Scientist: The target is small ribosomal subunit protein uS8 from Neurospora crassa: MVRTSVLHDALNSINNAEKAGKRQVLIRPSSKVIIKFLQVMQKHGYIGEFEEVDDHRSGKIVVQLNGRMNKCGVISPRYNVRLAELEKWVVKLLPARQFGYVILTTSAGIMDHEEARRKHVSGKIIGFFY

The starting antibody Fv, numbered sequentially along each chain, is: VH: QVQLQESGPGLVKPSETLSLTCTVSGFMDPVYVWHWVRQAPGKGLEWLGVIVYNGRTEYNTPFTSRLTISVDTSKNQFSLKLSSVTAADTAVYYCARVYPNGNDHWGQGTLVTVSS VL: EIVLTQSPDFQSVTPKEKVTITCRASQSILKYLHWYQQKPDQSPKLLIKHASTLQSGIPSRFSGSGSGTDFTLTINSLEAEDAATYYCQQDYGKVSTFGQGTKLEIK

Here is the predicted structure of the unmutated complex.
């Protein structure tokens, strides 16, 4: 699935840029899933501002980096996760419950595991960051 | 096998800053989190705070104004600074590694005495 | 702040008996509860993580159970070497906390 591969490449680019100490990274192509994932990262202060650039093709995203991203990654396949099972994924993927976020796609949108619990929604796990 | 070792002065004067370093003898994998815990003589364990590889921290509520935890990944070290100490800060200080939940490796502890 | 209350504070126990130590949380912490053993002049040692997962190298006479607010550490047949202080810890919240400890002595 191209969209899953595109998200993986985007997150890998962020990981590599952070390891290299770069202050920004270019992501291509853009997708709605990538933008939503970045919005969650930005909301929690793991990245800075980002801007989508129309290149008359599949788009590009310029992301400002602040050195706070330890790791981000994709979960493939996108397993269905009931709310009761969510905490097992948190334990498995994150270094501690206090740090990082598991990201889900739900009927109410793409959100982190804390928002999913508050809204009592579940869906498919797509990735994580910390 | 990872090993943790606390180091720093064993005696600190009141109102000064207590400073300790934990040296990690293995790879500081980003998946781990690093804790400071203390134990006053004859008392229970008190969690002080935690730091992750990228420098994000959480501190126990009574310490938020006095406690700083930092990490130096190039030296495989993380450190604790506790300002404005009093005799109540006399304790054995432990550093610890957690993965996944719970503390799974501890330093041997170092006694810090706050006294004139 | 999530408060952990252990019971009892102290217990004197005959070898080979079953010992039960409880830890009650002031709010649900799911299964984010860990048990430690500390002998005099030693660092704490993790026994049980995530309520019921026995750590490698810990004797099978130790077990843990519970979820939500009520948790139990059980020592099925007490050995003399189990004389120690036992602590529960939660890391469900942003701030981690320990219980006050339970001291076990051998009669």
């Amino acid at each position: 699935m191209v969209r899953t591969s595109v998200l993986h490449d985007a997150l890998n680019s962020i990981n590599n840029a952070e390891k290299a100490g770069k202050r920004q990274v270019l992501i291509r192509p853009s997708s709605k899933v990538i933008i939503k994932f970045l919005q969650v990262m930005q909301k929690h202060g793991y990245i800075g501002e980002f801007e989508e650039v129309d290149d008359h093709r599949s788009g590009k995203i310029v992301v400002q980096l602040n050195g706070r991203m330890n790791k981000c990654g994709v979960i493939s396949p996108r397993y269905n996760v009931r709310l009761a099972e969510l905490e097992k994924w948190v334990v498995k993927l994150l270094p501690a419950r206090q740090f990082g976020y598991v990201i889900l796609t739900t009927s109410a949108g793409i959100m982190d595991h804390e928002e999913a619990r508050r809204k009592h929604v579940s869906g498919k796990i797509i990735g994580f960051f910390y | 096998q990872v090993q943790l070792q606390e180091s720093g002065p064993g005696l600190v004067k009141p109102s000064e800053t207590l400073s300790l370093t934990c040296t990690v003898s293995g790879f500081m994998d980003p998946v781990y989190v690093w804790h400071w815990v203390r134990q006053a003589p004859g008392k229970g364990l008190e969690w002080l705070g935690v730091i992750v590889y990228n420098g994000r921290t959480e501190y126990n509520t009574p310490f938020t104004s006095r406690l700083t935890i930092s990490v130096d990944t190039s030296k495989n070290q993380f450190s604790l600074k506790l300002s404005s100490v009093t005799a109540a800060d006399t304790a054995v200080y432990y550093c610890a590694r957690v993965y996944p939940n719970g503390n799974d490796h501890w330093g041997q502890g170092t006694l810090v005495t706050v006294s004139s | 702040e999530i408060v952990l209350t252990q019971s009892p504070d102290f217990q004197s126990v005959t070898p080979k008996e079953k010992v039960t130590i409880t830890c009650r949380a002031s709010q649900s912490i799911l299964k984010y509860l860990h048990w430690y053993q500390q002998k005099p002049d030693q660092s704490p040692k993790l026994l049980i993580k995530h309520a019921s997962t026995l750590q490698s190298g810990i004797p099978s006479r130790f077990s843990g159970s519970g979820s939500g607010t009520d948790f139990t550490l059980t020592i099925n047949s007490l050995e003399a070497e189990d004389a120690a202080t036992y602590y529960c810890q939660q890391d469900y919240g942003k701030v981690s906390t320990f219980g006050q400890g339970t001291k076990l002595e051998i009669k």

Colleague: All structures and binding outcomes here are predictions, with no experimental measurements behind them.

Scientist: Light L30 rests against target E87. Light L30Y: keep or toss?

Colleague: Toss; predicted binding probably worsens. The design has no reliable pose to show why.

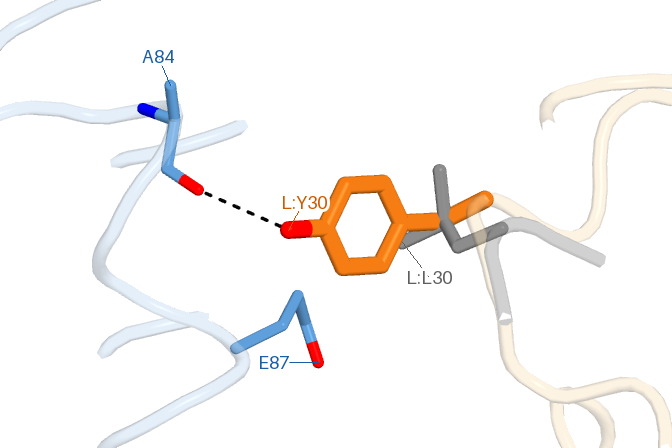
Light L30Y near target A84 and E87, with the old side chain gray, the new orange and target residues blue. In every panel, a dashed line is a polar contact in that particular model; only those that persist from model to model count as bonds in the text.

Scientist: Heavy V50 contacts target F99, and light G93 grazes target R97 and Q98. Would heavy V50W with light G93D be worth keeping?

Colleague: No, modelled binding declines. The pose is uncertain; tryptophan may crowd target F99, but either swap could be responsible.

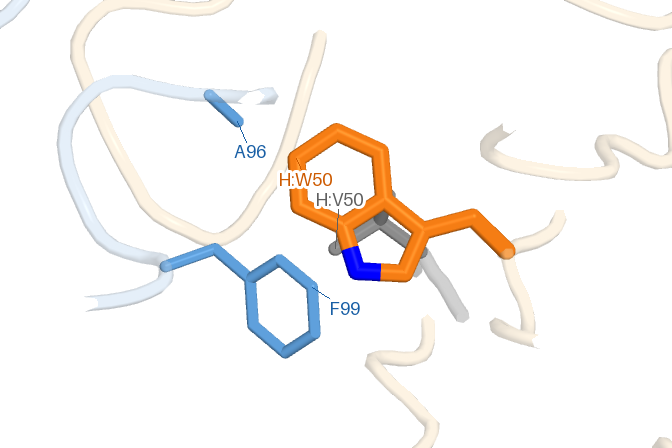
Heavy V50W with target A96 and F99.

Scientist: Heavy V33 meets target P95, A96 and F99; heavy N54 touches target R68 and N70, hydrogen-bonding to the former's backbone. Tell me if heavy V33L plus heavy N54S compromises binding.

Colleague: Yes, predicted binding suffers. Without a dependable structure, the two effects can't be separated.

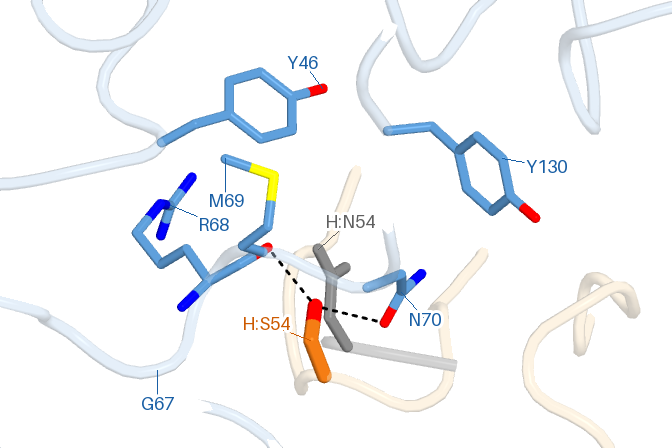
Heavy N54S with target Y46, G67 to N70, and Y130.

Scientist: Heavy V31 skims target P95 and Y130; light K94 hydrogen-bonds to target Q98's backbone. Heavy V31L with light K94R: keep or toss?

Colleague: Either; computed binding is about the same, so the current lead stays. Leucine packs more fully, but arginine only brushes target Q98 and Y101, and light Y32 loses its bond to target E87's backbone. Gains and losses may cancel.

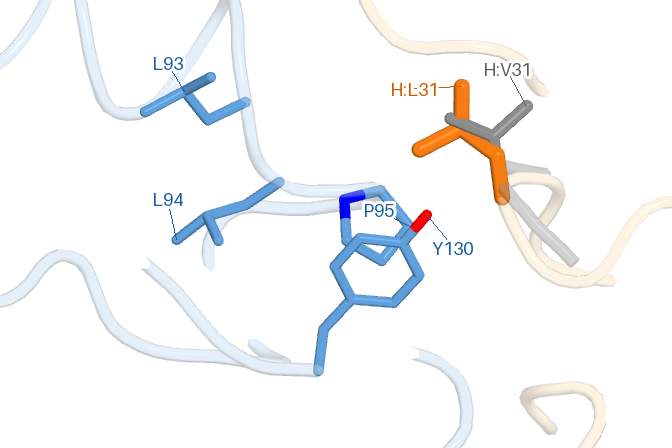
Heavy V31L with target L93, L94, P95 and Y130.

Scientist: Heavy P100 hardly reaches target V91 and P95, while light L30 contacts target E87. Would heavy P100K with light L30Y be worth adopting?

Colleague: Yes, predicted binding improves, making this the current lead. Lysine hydrogen-bonds to target K92's backbone, tyrosine lies against target E87, and light Y92 gains a bond to target R97, though some other contacts go. Since light L30Y alone probably hurts, lysine seems the likelier contributor.

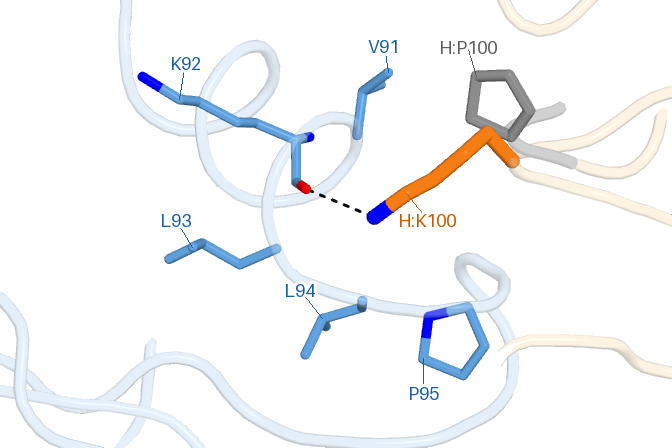
Heavy P100K with target V91 to P95.

Scientist: Heavy V31 still skims target P95 and Y130. Does heavy V31N compromise binding?

Colleague: Yes, in the model. Asparagine hydrogen-bonds to target Y130, but heavy P30 and N54 lose packing against target N70, as does heavy V52 against target F99. The bond may not repay that shift.

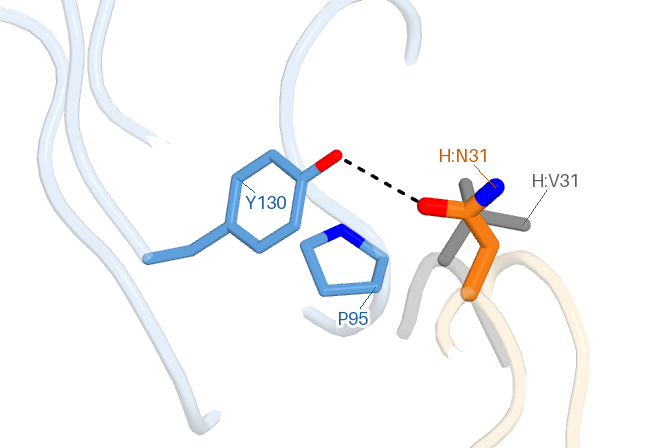
Heavy V31N with target P95 and Y130.

Scientist: Light H50 contacts target V91; light Y92 lies along target R97 and hydrogen-bonds to it. Light H50F with light Y92Q: keep or toss?

Colleague: Toss; expected binding worsens. Phenylalanine retains target V91, but glutamine scarcely reaches target R97. Losing an aromatic face against arginine is a plausible cause, though neither swap is isolated.

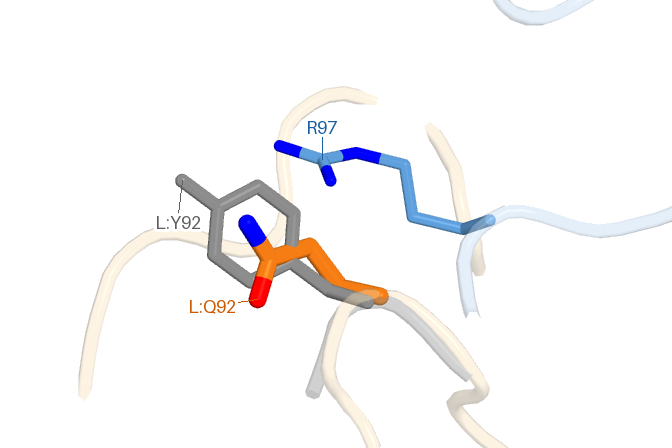
Light Y92Q with target R97.

Scientist: Heavy N54 touches and hydrogen-bonds to target R68 and N70; light K94 now grazes target Q98. Would heavy N54S with light K94R be worth keeping?

Colleague: Not especially; predicted binding barely changes, and neither is kept. Serine preserves those bonds, while arginine bonds to target Q98 and forms a salt bridge with target E114. Bonds lost by heavy R56 and light Y92 may offset that.

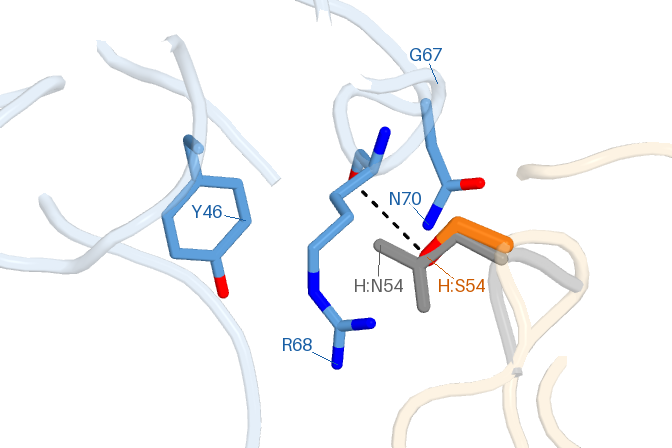
Heavy N54S with target Y46, G67, R68 and N70.

Scientist: Light D91 lightly touches target R97 and Q98. Tell me if light D91T compromises binding.

Colleague: It doesn't; computed binding strengthens slightly, and it joins the current lead. Threonine only brushes target R97, while heavy K100 gains a bond to target V91's backbone, so the benefit may be indirect.

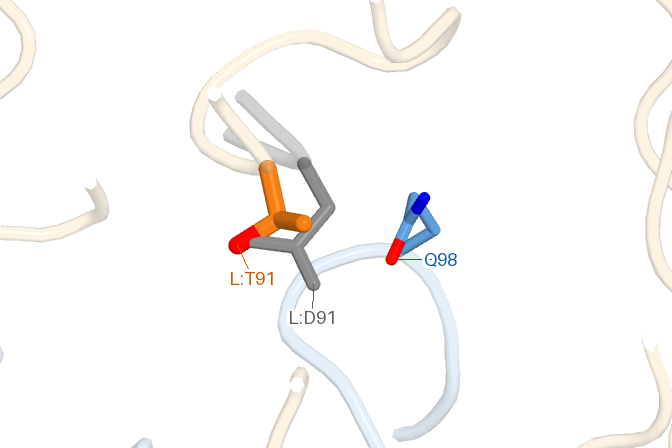
Light D91T with target Q98.

Scientist: Heavy V52 sits against target F99. Heavy V52E: keep or toss?

Colleague: Keep; predicted binding improves greatly. Glutamate retains that contact and hydrogen-bonds to target N70. Heavy N54 and R56 gain bonds to target N70 and R68, respectively. Glutamate's carbon stem probably preserves packing while its polar tip anchors the loop.

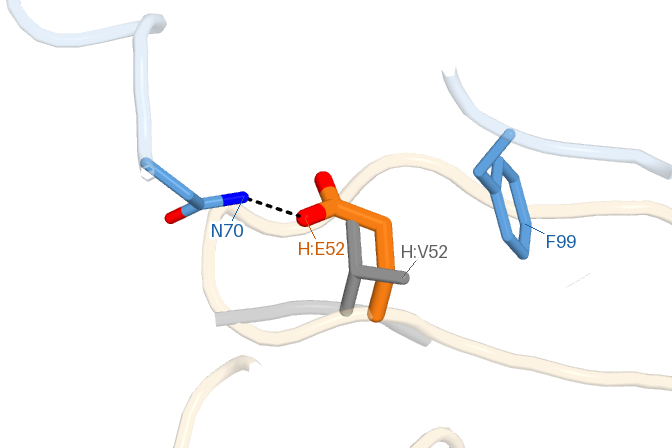
Heavy V52E with target N70 and F99.

Scientist: In this current lead, heavy V31 grazes target P95 and Y130. Would heavy V31N be worth adopting here?

Colleague: Not especially; modelled binding hardly moves, so valine stays. Asparagine again bonds to target Y130, now without the packing losses. The bond may merely replace one with water.

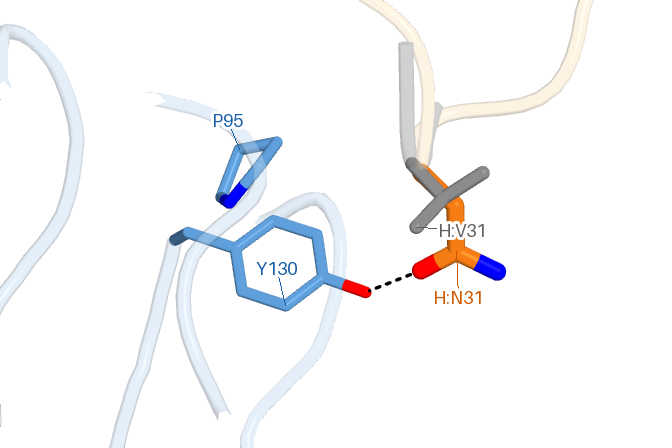
Heavy V31N with target P95 and Y130.

Scientist: Heavy N54 now hydrogen-bonds to target G67, R68 and N70, and light K94's backbone to target Q98. Does heavy N54S plus light K94R compromise binding here?

Colleague: It doesn't; predicted binding strengthens, and both enter the current lead. Serine simply touches target R68, arginine keeps the backbone bond, and heavy Y53 settles against target N70. The contacts don't clearly explain the gain, but the pair's effect appears to depend on the intervening swaps.

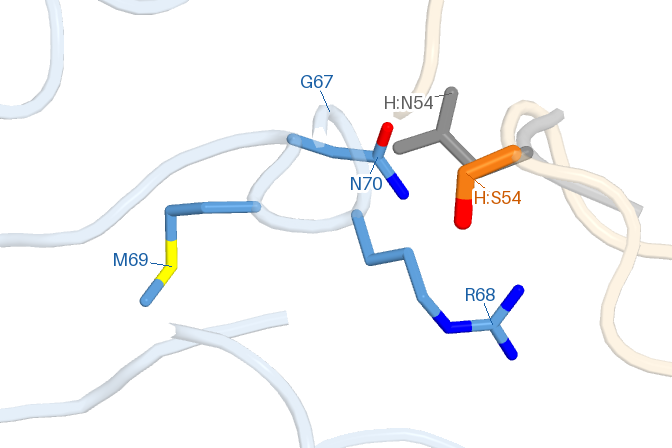
Heavy N54S with target G67 to N70.

Scientist: Heavy K100 hydrogen-bonds to the backbone of target V91 and K92. Heavy K100L: keep or toss?

Colleague: Toss; computed binding worsens. Leucine only grazes target V91. Lysine's amine probably suits the carbonyls at this helix end, which a hydrocarbon side chain cannot bond to.

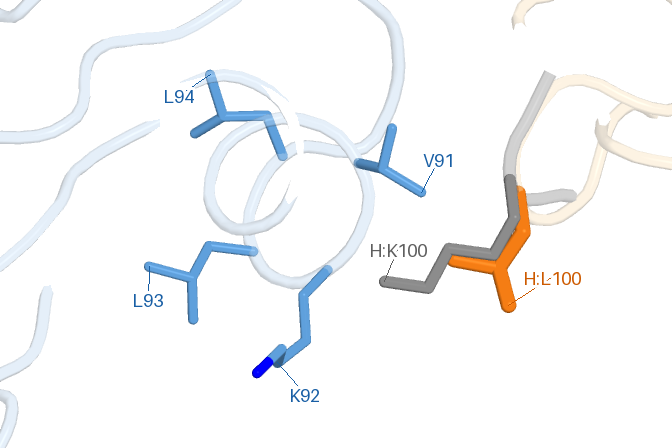
Heavy K100L with target V91 to L94.

Scientist: Light Y32 nestles against target E87, V91 and R97, hydrogen-bonding to the glutamate. Would light Y32R be worth keeping?

Colleague: No, predicted binding declines sharply, with no trustworthy pose. Arginine likely sacrifices the ring's packing and may repel target R97.

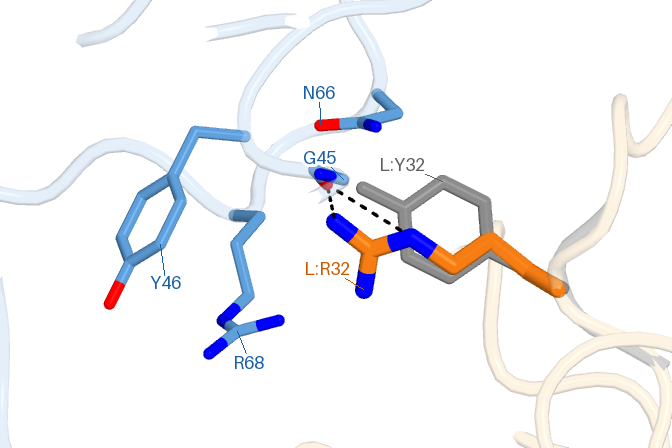
Light Y32R, the old binder overlaid on the new pose, with target G45, Y46, N66 and R68.

Scientist: Heavy R56 contacts target Y46, R68 and F99, bonding to target R68's backbone while close to its positive charge. Tell me if heavy R56D compromises binding.

Colleague: Yes, modelled binding falls steeply, and the pose is unreliable. Aspartate removes the like-charge pairing but is probably too short to pack there, and its side chain cannot donate that bond.

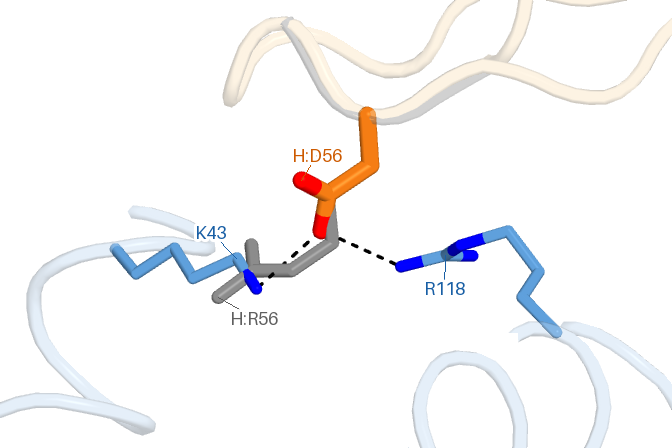
Heavy R56D, the old binder overlaid on the new pose, with target K43 and R118.

Scientist: Heavy E52 bonds to target N70 and touches target F99; heavy E58 meets target Q98 and F99. Heavy E52P with heavy E58Y: keep or toss?

Colleague: Toss; expected binding is far worse. Both positions retain their packing, but the glutamate's bond to target N70 disappears, and heavy V33, Y53 and R56 lose contacts. Proline may disturb the loop, though tyrosine could share the blame.

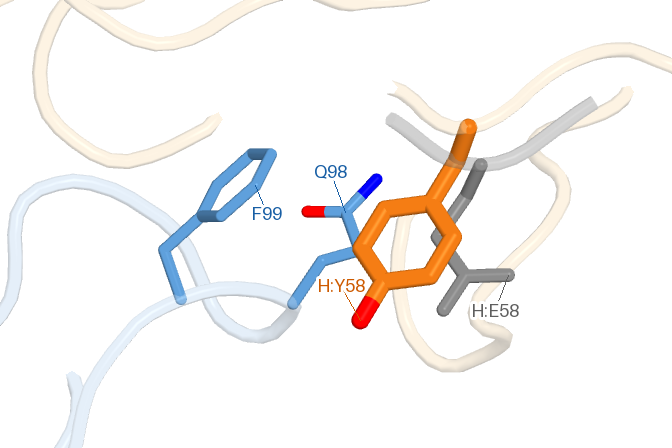
Heavy E58Y with target Q98 and F99.

Scientist: Heavy V31 brushes target P95 and Y130; heavy K100 bonds to target V91 and K92. Would heavy V31M with heavy K100L be worth adopting?

Colleague: No, predicted binding declines. Methionine fits against target L94, P95 and Y130, but apparently cannot make up for the lysine's lost bonds.

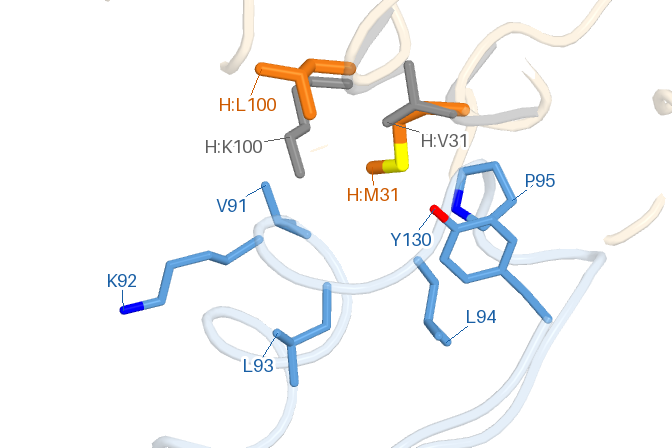
Heavy V31M and K100L with target V91 to P95 and Y130.

Scientist: Heavy R56 still spans target Y46, R68 and F99. Does heavy R56W compromise binding?

Colleague: Yes, severely, by prediction. No convincing pose emerges; bulk alone seemingly cannot replace arginine's flexible reach and hydrogen bonding.

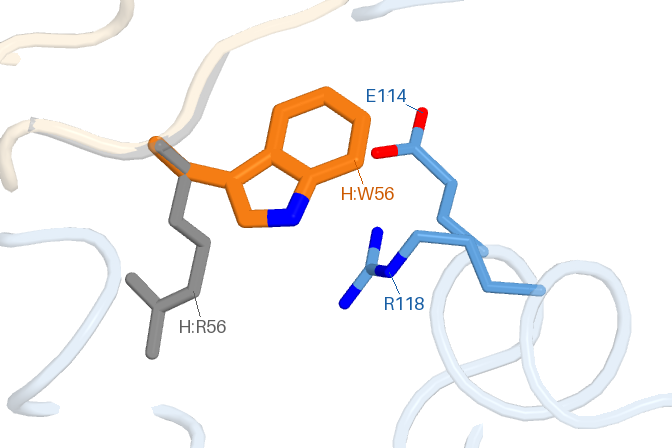
Heavy R56W, the old binder overlaid on the new pose, with target E114 and R118.

Scientist: Which design ranks highest overall?

Colleague: The one carrying heavy V52E, N54S and P100K with light L30Y, D91T and K94R, predicted to bind far better than the start: VH: QVQLQESGPGLVKPSETLSLTCTVSGFMDPVYVWHWVRQAPGKGLEWLGVIEYSGRTEYNTPFTSRLTISVDTSKNQFSLKLSSVTAADTAVYYCARVYKNGNDHWGQGTLVTVSS VL: EIVLTQSPDFQSVTPKEKVTITCRASQSIYKYLHWYQQKPDQSPKLLIKHASTLQSGIPSRFSGSGSGTDFTLTINSLEAEDAATYYCQQTYGRVSTFGQGTKLEIK

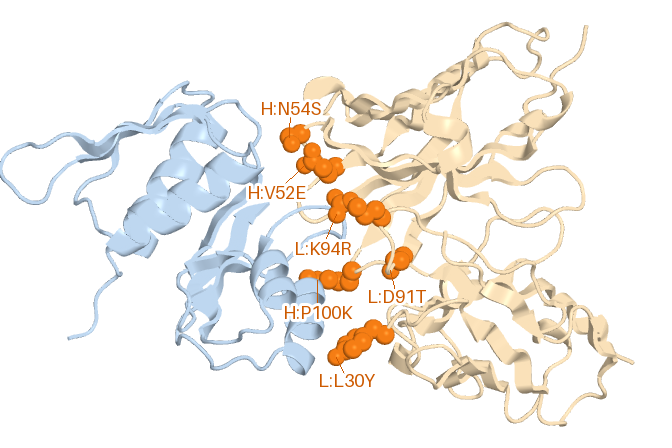
The final complex, target pale blue and binder pale orange, with side chains that differ from the start as orange spheres.

Scientist: What does this target want from a binder?

Colleague: The predictions favor side chains that both pack and hydrogen-bond: glutamate at heavy 52 between target N70 and F99, arginine at heavy 56 across target Y46, R68 and F99, and tyrosine at light 32 against target E87, V91 and R97. They also favor lysine at heavy 100 for the backbone of target V91 and K92.

With less direct support, they favor compact valines at heavy 33 and 50 around target F99 and tyrosine at light 92 along target R97. Threonine at light 91 helps slightly, and heavy S54 with light R94 helps only once heavy E52 and light T91 are present.

They disfavor aspartate or tryptophan at heavy 56, arginine at light 32 and leucine at heavy 100, and no design adding contacts at heavy 31 improves predicted binding.